# Designing a minibinder against ZapA

The target is the cell division protein ZapA from Bacteroidales, possibly represented here by a single domain.

Target sequence: MGQNIKIKIAGVEYPLVASSPEMERMMRLAADAINQKLTAYDAKYPNKTLSDKLSFVALNEAVGRLAYQKRLADADAEAKRLQEDVESYIRNIEKDGR

The site is mostly helical. One stretch of the target presents E22, R25, M26, L29, Q36, K37 and Y41, followed by K44 and the loop residue Y45. Another runs from F56 and N60 to R71 and D74. The binder has 65 residues, with an N-terminal loop, a helix and three strands.

Starting binder: DPLFFVSLSMKQWDKLYDKAESLADEDKDVQQAEFDFEVDGKTYKIKANMFKFGGKLVISFIVLN

Predicted starting complex, target first:
Amino acid sequence: MGQNIKIKIAGVEYPLVASSPEMERMMRLAADAINQKLTAYDAKYPNKTLSDKLSFVALNEAVGRLAYQKRLADADAEAKRLQEDVESYIRNIEKDGR
Amino acid sequence: DPLFFVSLSMKQWDKLYDKAESLADEDKDVQQAEFDFEVDGKTYKIKANMFKFGGKLVISFIVLN
Repeated sequence: MGQNIKIKIAGVEYPLVASSPEMERMMRLAADAINQKLTAYDAKYPNKTLSDKLSFVALNEAVGRLAYQKRLADADAEAKRLQEDVESYIRNIEKDGR
Repeated sequence: DPLFFVSLSMKQWDKLYDKAESLADEDKDVQQAEFDFEVDGKTYKIKANMFKFGGKLVISFIVLN
């Protein structure tokens, strides 16, 4: 069953339920990353609202996730092409070495 | 700059991830790396926060300057 935890973002504590110890660790690391980005934005953009800074955090995280998803898809497609080339090459060696 | 990461090409994103992964210590579950990253002749200071889940490296980036 879940664990009751408190997650602090931008100085505000949120009571949340983590479904597992691994999920709790992920939630704490994510909150820490958000707070680090907000601190950097506070130093650079003191006149922006918290809502704006959180929107920038969300935009940057979403773009990074989508970029990584494409990176994984490209690597998978390349691995499949290489596997096909290796299999073809091995078939040719097997024919020649009979 | 809140538009920095949005402005990167996919090749620049690949270079960003490649650089962070090359600096990662395989024995650490949570680690950070800082490095310089050049875009259009300007150098940015990047902080990569890296965590390992299920043998996979999860990375979050921050521009420091």

All structures and binding outcomes here are computational estimates, and none has been measured. Each variant is built on, and compared with, the best design so far, called the baseline. Changes always refer to binder residues.

## 1. D14E/F61P

Following D14E/F61P, predicted binding to the target is reduced. In the baseline, helix residue D14 forms a salt bridge with the target's R71, and F61 in the third strand makes a backbone hydrogen bond to the target's K37. The variant has no reliable pose. Glutamate moves the charge outward and proline removes a backbone NH, so either could be responsible.

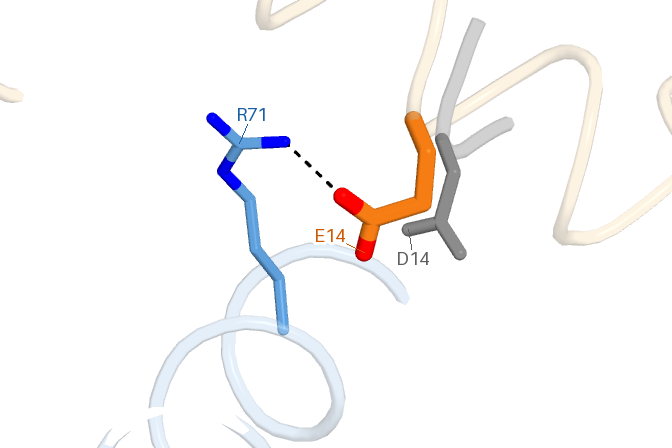
D14E beside the target's R71, with the old side chain gray, the new one orange and target residues blue. Only one of the repeated predictions is pictured each time, with dashes for its possible hydrogen bonds; the description keeps to bonds found in a majority of the models.

## 2. E21Q/K47Y/N65Y

The interaction between the target and the E21Q/K47Y/N65Y variant is predicted to suffer. Originally, the binder's E21 pairs with the target's R71, while K47 and the terminal N65 hydrogen-bond to the target's Q36 and K44. Glutamine cannot form a salt bridge and the tyrosines add bulk, but without a dependable model of the complex the cause stays open.

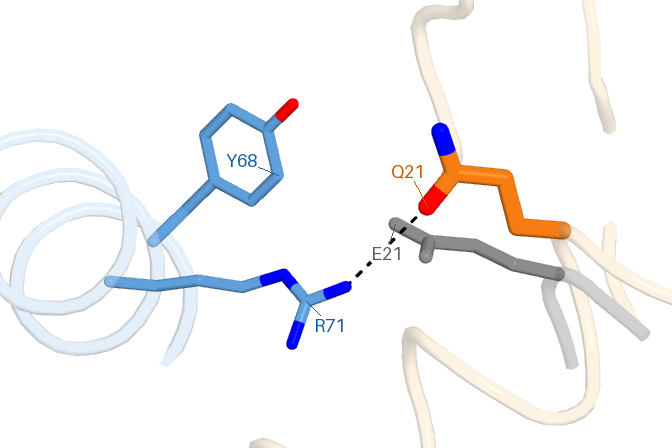
E21Q near the target's Y68 and R71.

## 3. K47Q/F61G

Under K47Q/F61G, predicted binding is essentially unaffected, and the baseline stays. Q47 in the second strand keeps the hydrogen bond to the target's Q36, suggesting that charge is unnecessary there. G61 gives up the backbone bond to the target's K37 and only grazes its A33. A new salt bridge from the binder's D29 to the target's R25 may offset the losses.

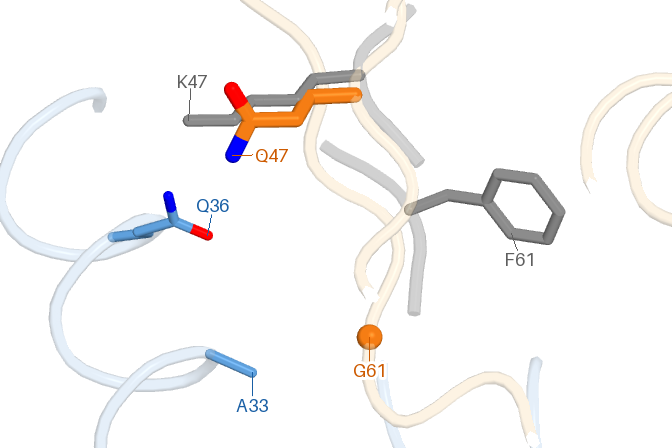
K47Q and F61G with the target's A33 and Q36.

## 4. M10S/Y17L/S60N

Following M10S/Y17L/S60N, computed binding weakens. On the baseline's helix, M10 rests against the target's A67 and K70, while Y17 lies on the target's Y68 and R71 and hydrogen-bonds to its G64 backbone. Strand residue S60 bonds to the target's E61. The variant cannot be placed with confidence, perhaps because the smaller helix residues cover less surface.

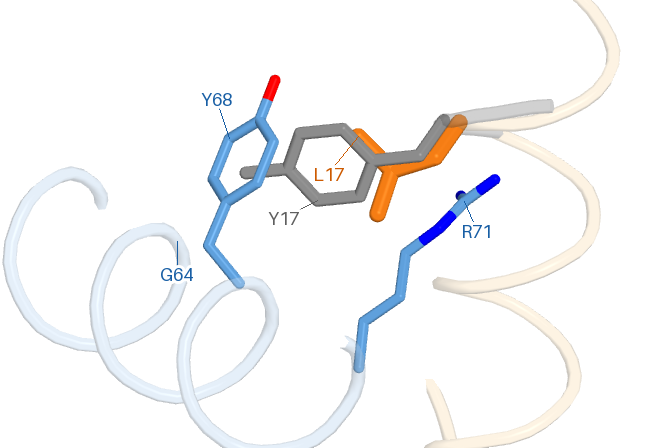
Y17L with the target's G64, Y68 and R71.

## 5. F51I/F53R

The modelled interaction with the F51I/F53R variant suffers. In the baseline's second strand, F51 covers the target's L29, and F53 its E22 and M26. No trustworthy pose emerges once both rings are gone. Arginine plausibly suits this partly hydrophobic patch poorly, especially near the target's R25, though it is not tested alone.

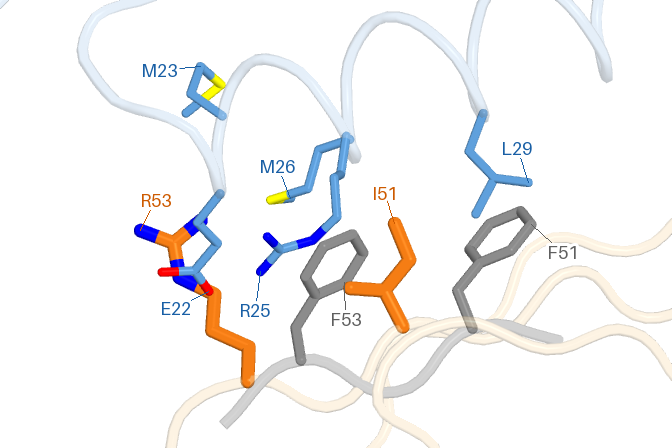
F51I and F53R facing the target's E22, R25, M26 and L29.

## 6. V30E/V58N/S60D

Under V30E/V58N/S60D, predicted binding is better, and this becomes the baseline. V30 in the first strand only brushes the target's R25 and L29, whereas E30 forms a salt bridge with that arginine. D60 trades serine's hydrogen bond to the target's E61 for a salt bridge with its K37, although the like-charged E61 remains close. Position 58 makes no lasting contact either way. The new charge pairs are a plausible source of the gain, which comes despite lost hydrogen bonds at binder positions 14, 17 and 61.

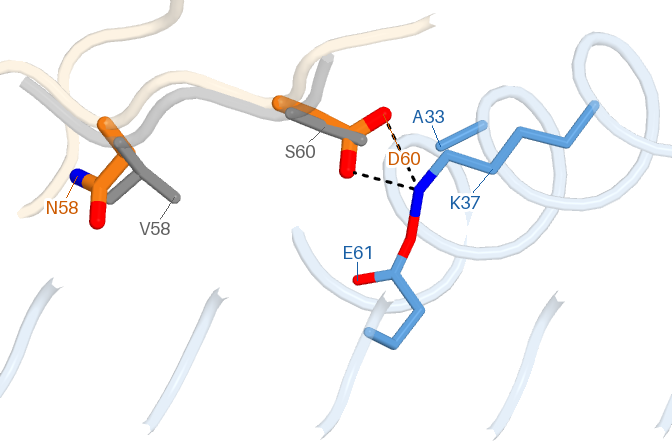
S60D and V58N with the target's A33, K37 and E61.

## 7. D1L/V6A/M10Q/F51V

Following D1L/V6A/M10Q/F51V, predicted binding is greatly enhanced, and all four changes carry forward. In the binder's loop, A6 keeps valine's packing on the target's L59 and V63 and now meets its N60, including through a backbone hydrogen bond. The binder's F5 also bonds to N60, and L3 settles on the target's F56 and L59. A smaller side chain may let the loop sit closer.

Q10 retains methionine's packing and adds a hydrogen bond to the backbone of the target's A67. L1 and V51 preserve their predecessors' contacts with the target's Y45 and L29.

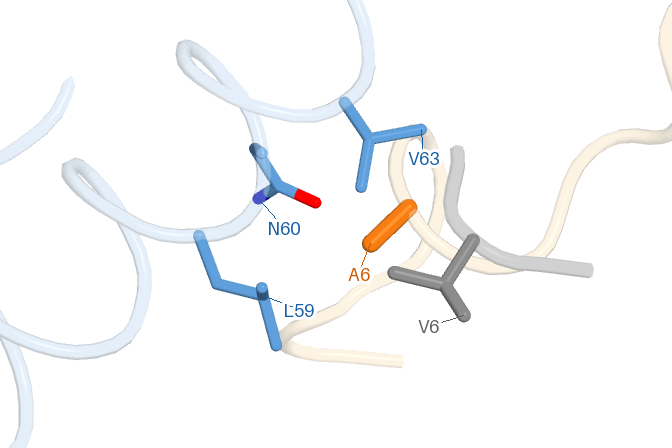
V6A against the target's L59, N60 and V63.

## 8. Q10M/V51F

The interaction with the Q10M/V51F variant is predicted to suffer badly. F51 touches the target's L29 just as valine does. M10 still lies on the target's A67 and K70, but cannot make glutamine's hydrogen bond, and the binder's A6 loses its packing on the target's L59 and N60. The contacts point toward position 10, without proving it.

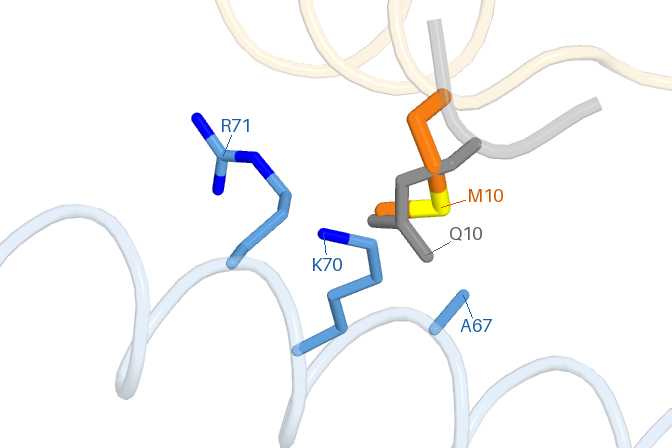
Q10M beside the target's A67, K70 and R71.

## 9. P2A/F5I/D18N/F53H

Under P2A/F5I/D18N/F53H, computed binding is much worse. Four regions of contact are disturbed together: P2 on the target's Y45 and F56, F5 on its N60, D18 paired with its R71, and F53 on its R25, M26 and L29. The model finds no convincing arrangement, so lost rigidity, packing and charge all remain candidates.

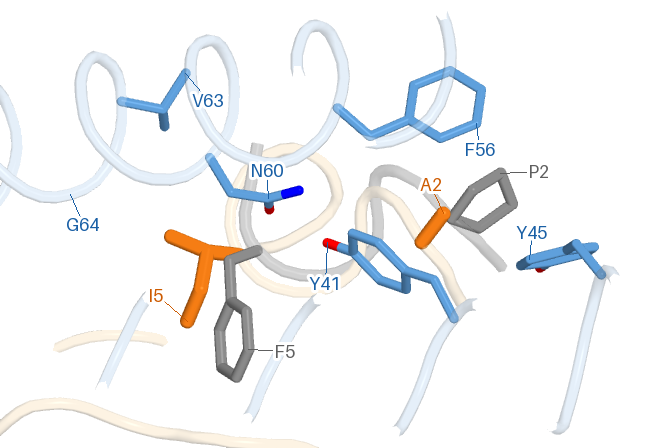
P2A and F5I near the target's Y41, Y45, F56 and N60.

## 10. F4Y/A6H

Following F4Y/A6H, predicted binding falls sharply. F4 is marginal beside the target's N60, and Y4 finds no regular partner. H6 only skims the target's L59 and N60, where alanine fits closely. The binder's P2 and F5 also lose their backbone hydrogen bonds, as though the larger ring lifts the loop away.

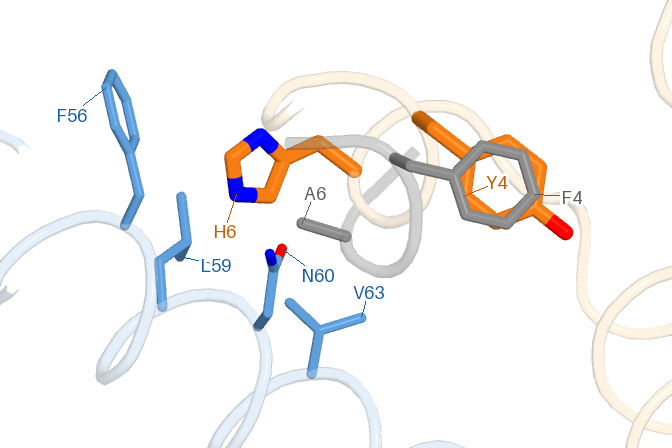
A6H and F4Y with the target's F56, L59, N60 and V63.

## 11. F4L/F61E

The computed interaction with the F4L/F61E variant suffers greatly. The baseline's F4 and F61 make only light contact with the target's N60 and K37, respectively, yet the variant has no credible pose. The contacts do not explain this result.

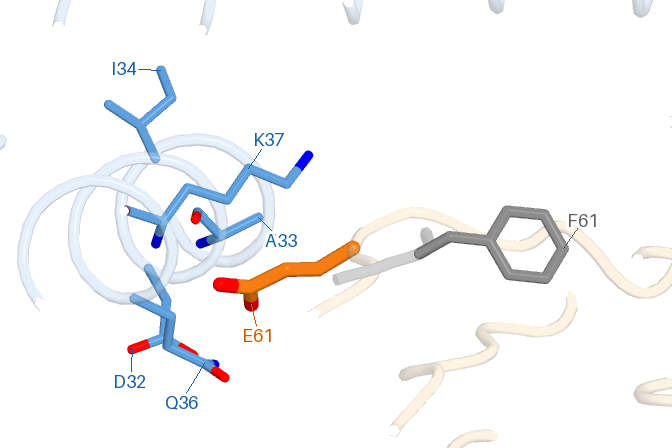
F61E laid onto the baseline's pose, near the target's A33, Q36 and K37.

## 12. Q10E/D18E/E30I

Under Q10E/D18E/E30I, predicted binding is far worse, and the pose becomes uncertain. Glutamate lacks the amide NH₂ with which Q10 can bond to the target's A67 backbone. E18 lengthens a side chain paired with the target's R71, and I30 cannot keep the salt bridge to its R25. Any of these could contribute.

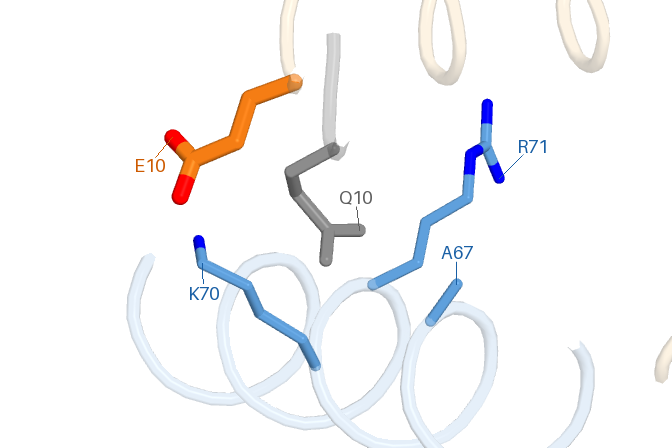
Q10E with the target's A67, K70 and R71.

## 13. L3M/K47Q

Following L3M/K47Q, modelled binding is reduced. M3 lies on the target's F56 and L59 as leucine does, and position 47 stays at the fringe of the target's Q36. The contacts show no cause. Since Q47 is tolerated in variant 3, flexible methionine is the likelier suspect, although the baseline differs.

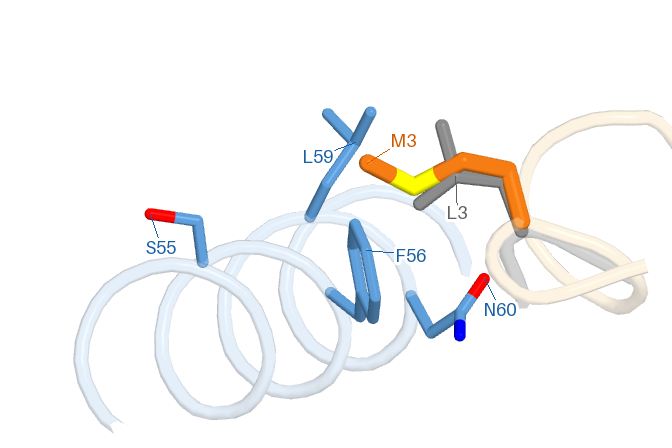
L3M against the target's F56 and L59.

## 14. F4Q/A6I/Y17W/D29Y

The interaction with the F4Q/A6I/Y17W/D29Y variant is expected to suffer heavily. I6 keeps the target's L59 and V63 but loses its N60, again consistent with limited room under the loop. Y29 gives up aspartate's salt bridge to the target's R25. Q4 remains peripheral, and W17 keeps tyrosine's packing on the target's Y68 and R71.

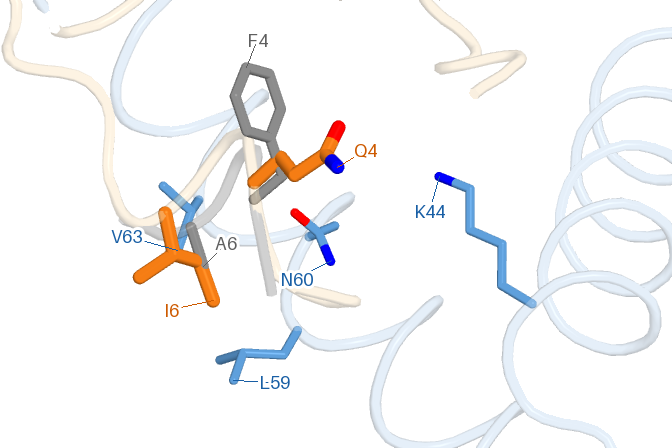
A6I and F4Q near the target's L59, N60 and V63.

## 15. F5E/A6Y/Q10S

Under F5E/A6Y/Q10S, predicted binding is much poorer. E5 still contacts the target's N60, but Y6 keeps none of alanine's contacts. Short S10 hydrogen-bonds to the target's K70 and no longer reaches its A67. The binder's L1 and P2 lose backbone bonds to the target's Y45 and Y41, suggesting a displaced loop.

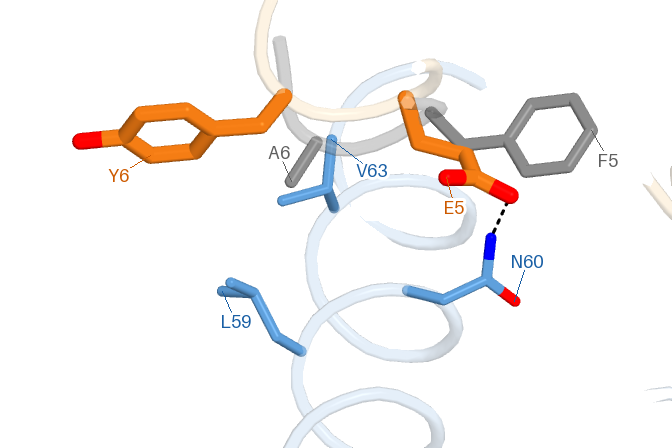
A6Y and F5E with the target's L59, N60 and V63.

## 16. F5Y/Q10L/D29A/I62V

Following F5Y/Q10L/D29A/I62V, computed binding drops steeply. Y5 and L10 keep their packing but lose the hydrogen bonds to the target's N60 and A67. A29 cannot pair with the target's R25, while V62 still rests on its Q36 and K37. As in variant 8, a nonpolar residue at position 10 coincides with a looser fit of the binder's A6.

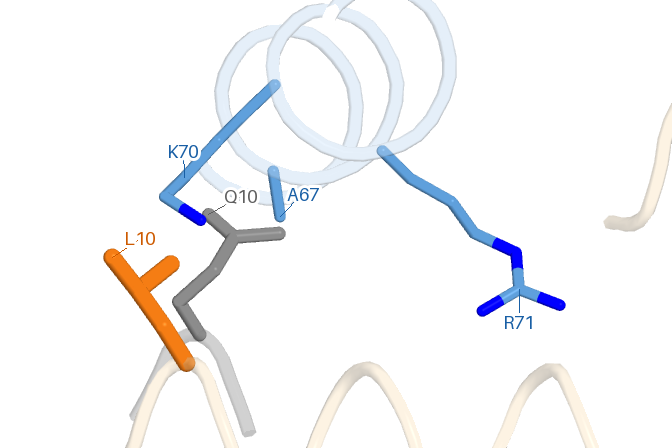
Q10L beside the target's A67, K70 and R71.

## 17. L1D/V51F

The interaction with the L1D/V51F variant is predicted to benefit, making it the new baseline. Both restored residues keep the same partners, the target's Y45 and L29. The binder's P2 regains packing on the target's Y41, and G54 gains a backbone bond to its E22, though D29 loses its salt bridge. Because F51 is accommodated here, the loss in variant 8 more probably comes from Q10M.

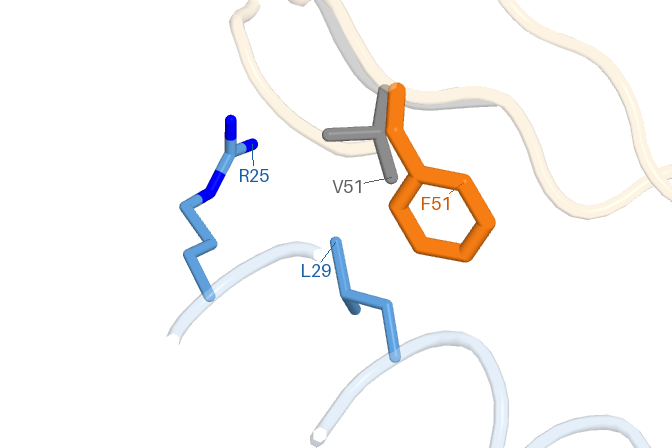
V51F with the target's R25 and L29.

## 18. P2L/L3T/Y17D/L64I

Under P2L/L3T/Y17D/L64I, predicted binding is far worse, with no well-defined pose. The baseline's P2 nestles among the target's Y41, Y45 and F56, L3 covers its F56 and L59, and Y17 lies on its Y68 and R71. L64 scarcely reaches the target's K44. Disrupted ring and hydrophobic packing is a reasonable explanation, but the changes cannot be separated.

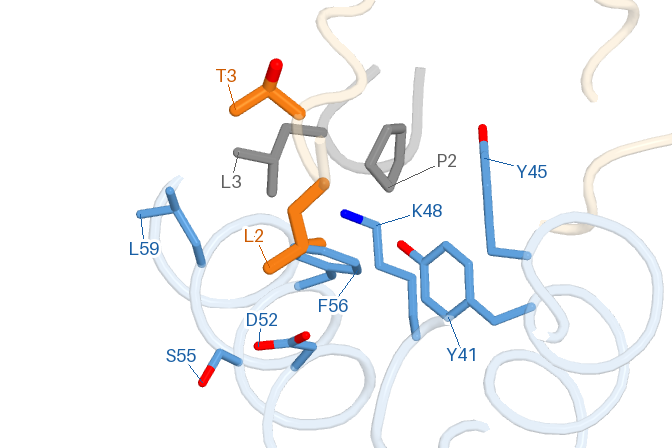
P2L and L3T laid onto the baseline's pose, near the target's Y41, Y45, F56 and L59.

## The final design

Variant 17 is the best overall, with a confidently modelled interface and far better predicted binding than the start. It carries V6A/M10Q/V30E/V58N/S60D. It differs from variant 6 only by V6A/M10Q, so that pair accounts for the large predicted gain between them.

Final binder: DPLFFASLSQKQWDKLYDKAESLADEDKDEQQAEFDFEVDGKTYKIKANMFKFGGKLNIDFIVLN

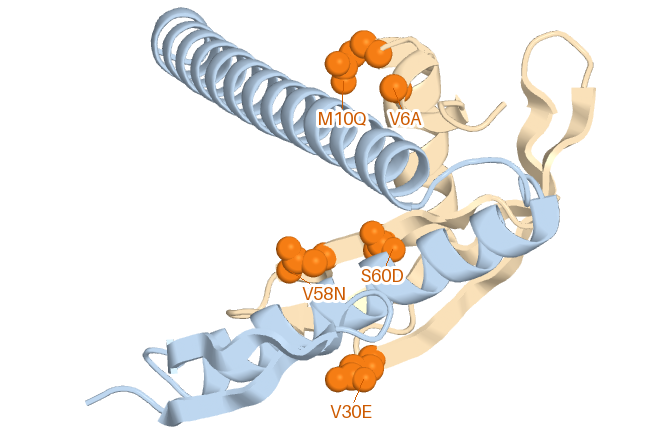
The final complex, with the target pale blue, the binder pale orange and side chains that differ from the start as orange spheres.

## What this target wants

The predictions favor a closely seated N-terminal loop, with P2 among the target's aromatic residues, L3 on its F56 and L59, and a small residue, alanine, at position 6 beside its N60. On the binder's helix they favor Q10, which both packs and hydrogen-bonds to the target's A67, with the rings of W13 and Y17 farther along.

The favored design also meets the target's basic residues with acids: D14, D18 and E21 for R71, E30 for R25, and D60 for K37. The binder's F51 and F53 cover the target's M26 and L29 patch.

The models argue most consistently against bulk at position 6 and against replacing Q10. Variants that remove the helix acids, P2 or the rings at 17 and 53 also fare poorly. Those changes come in groups, however, so the case for each individual residue is less certain.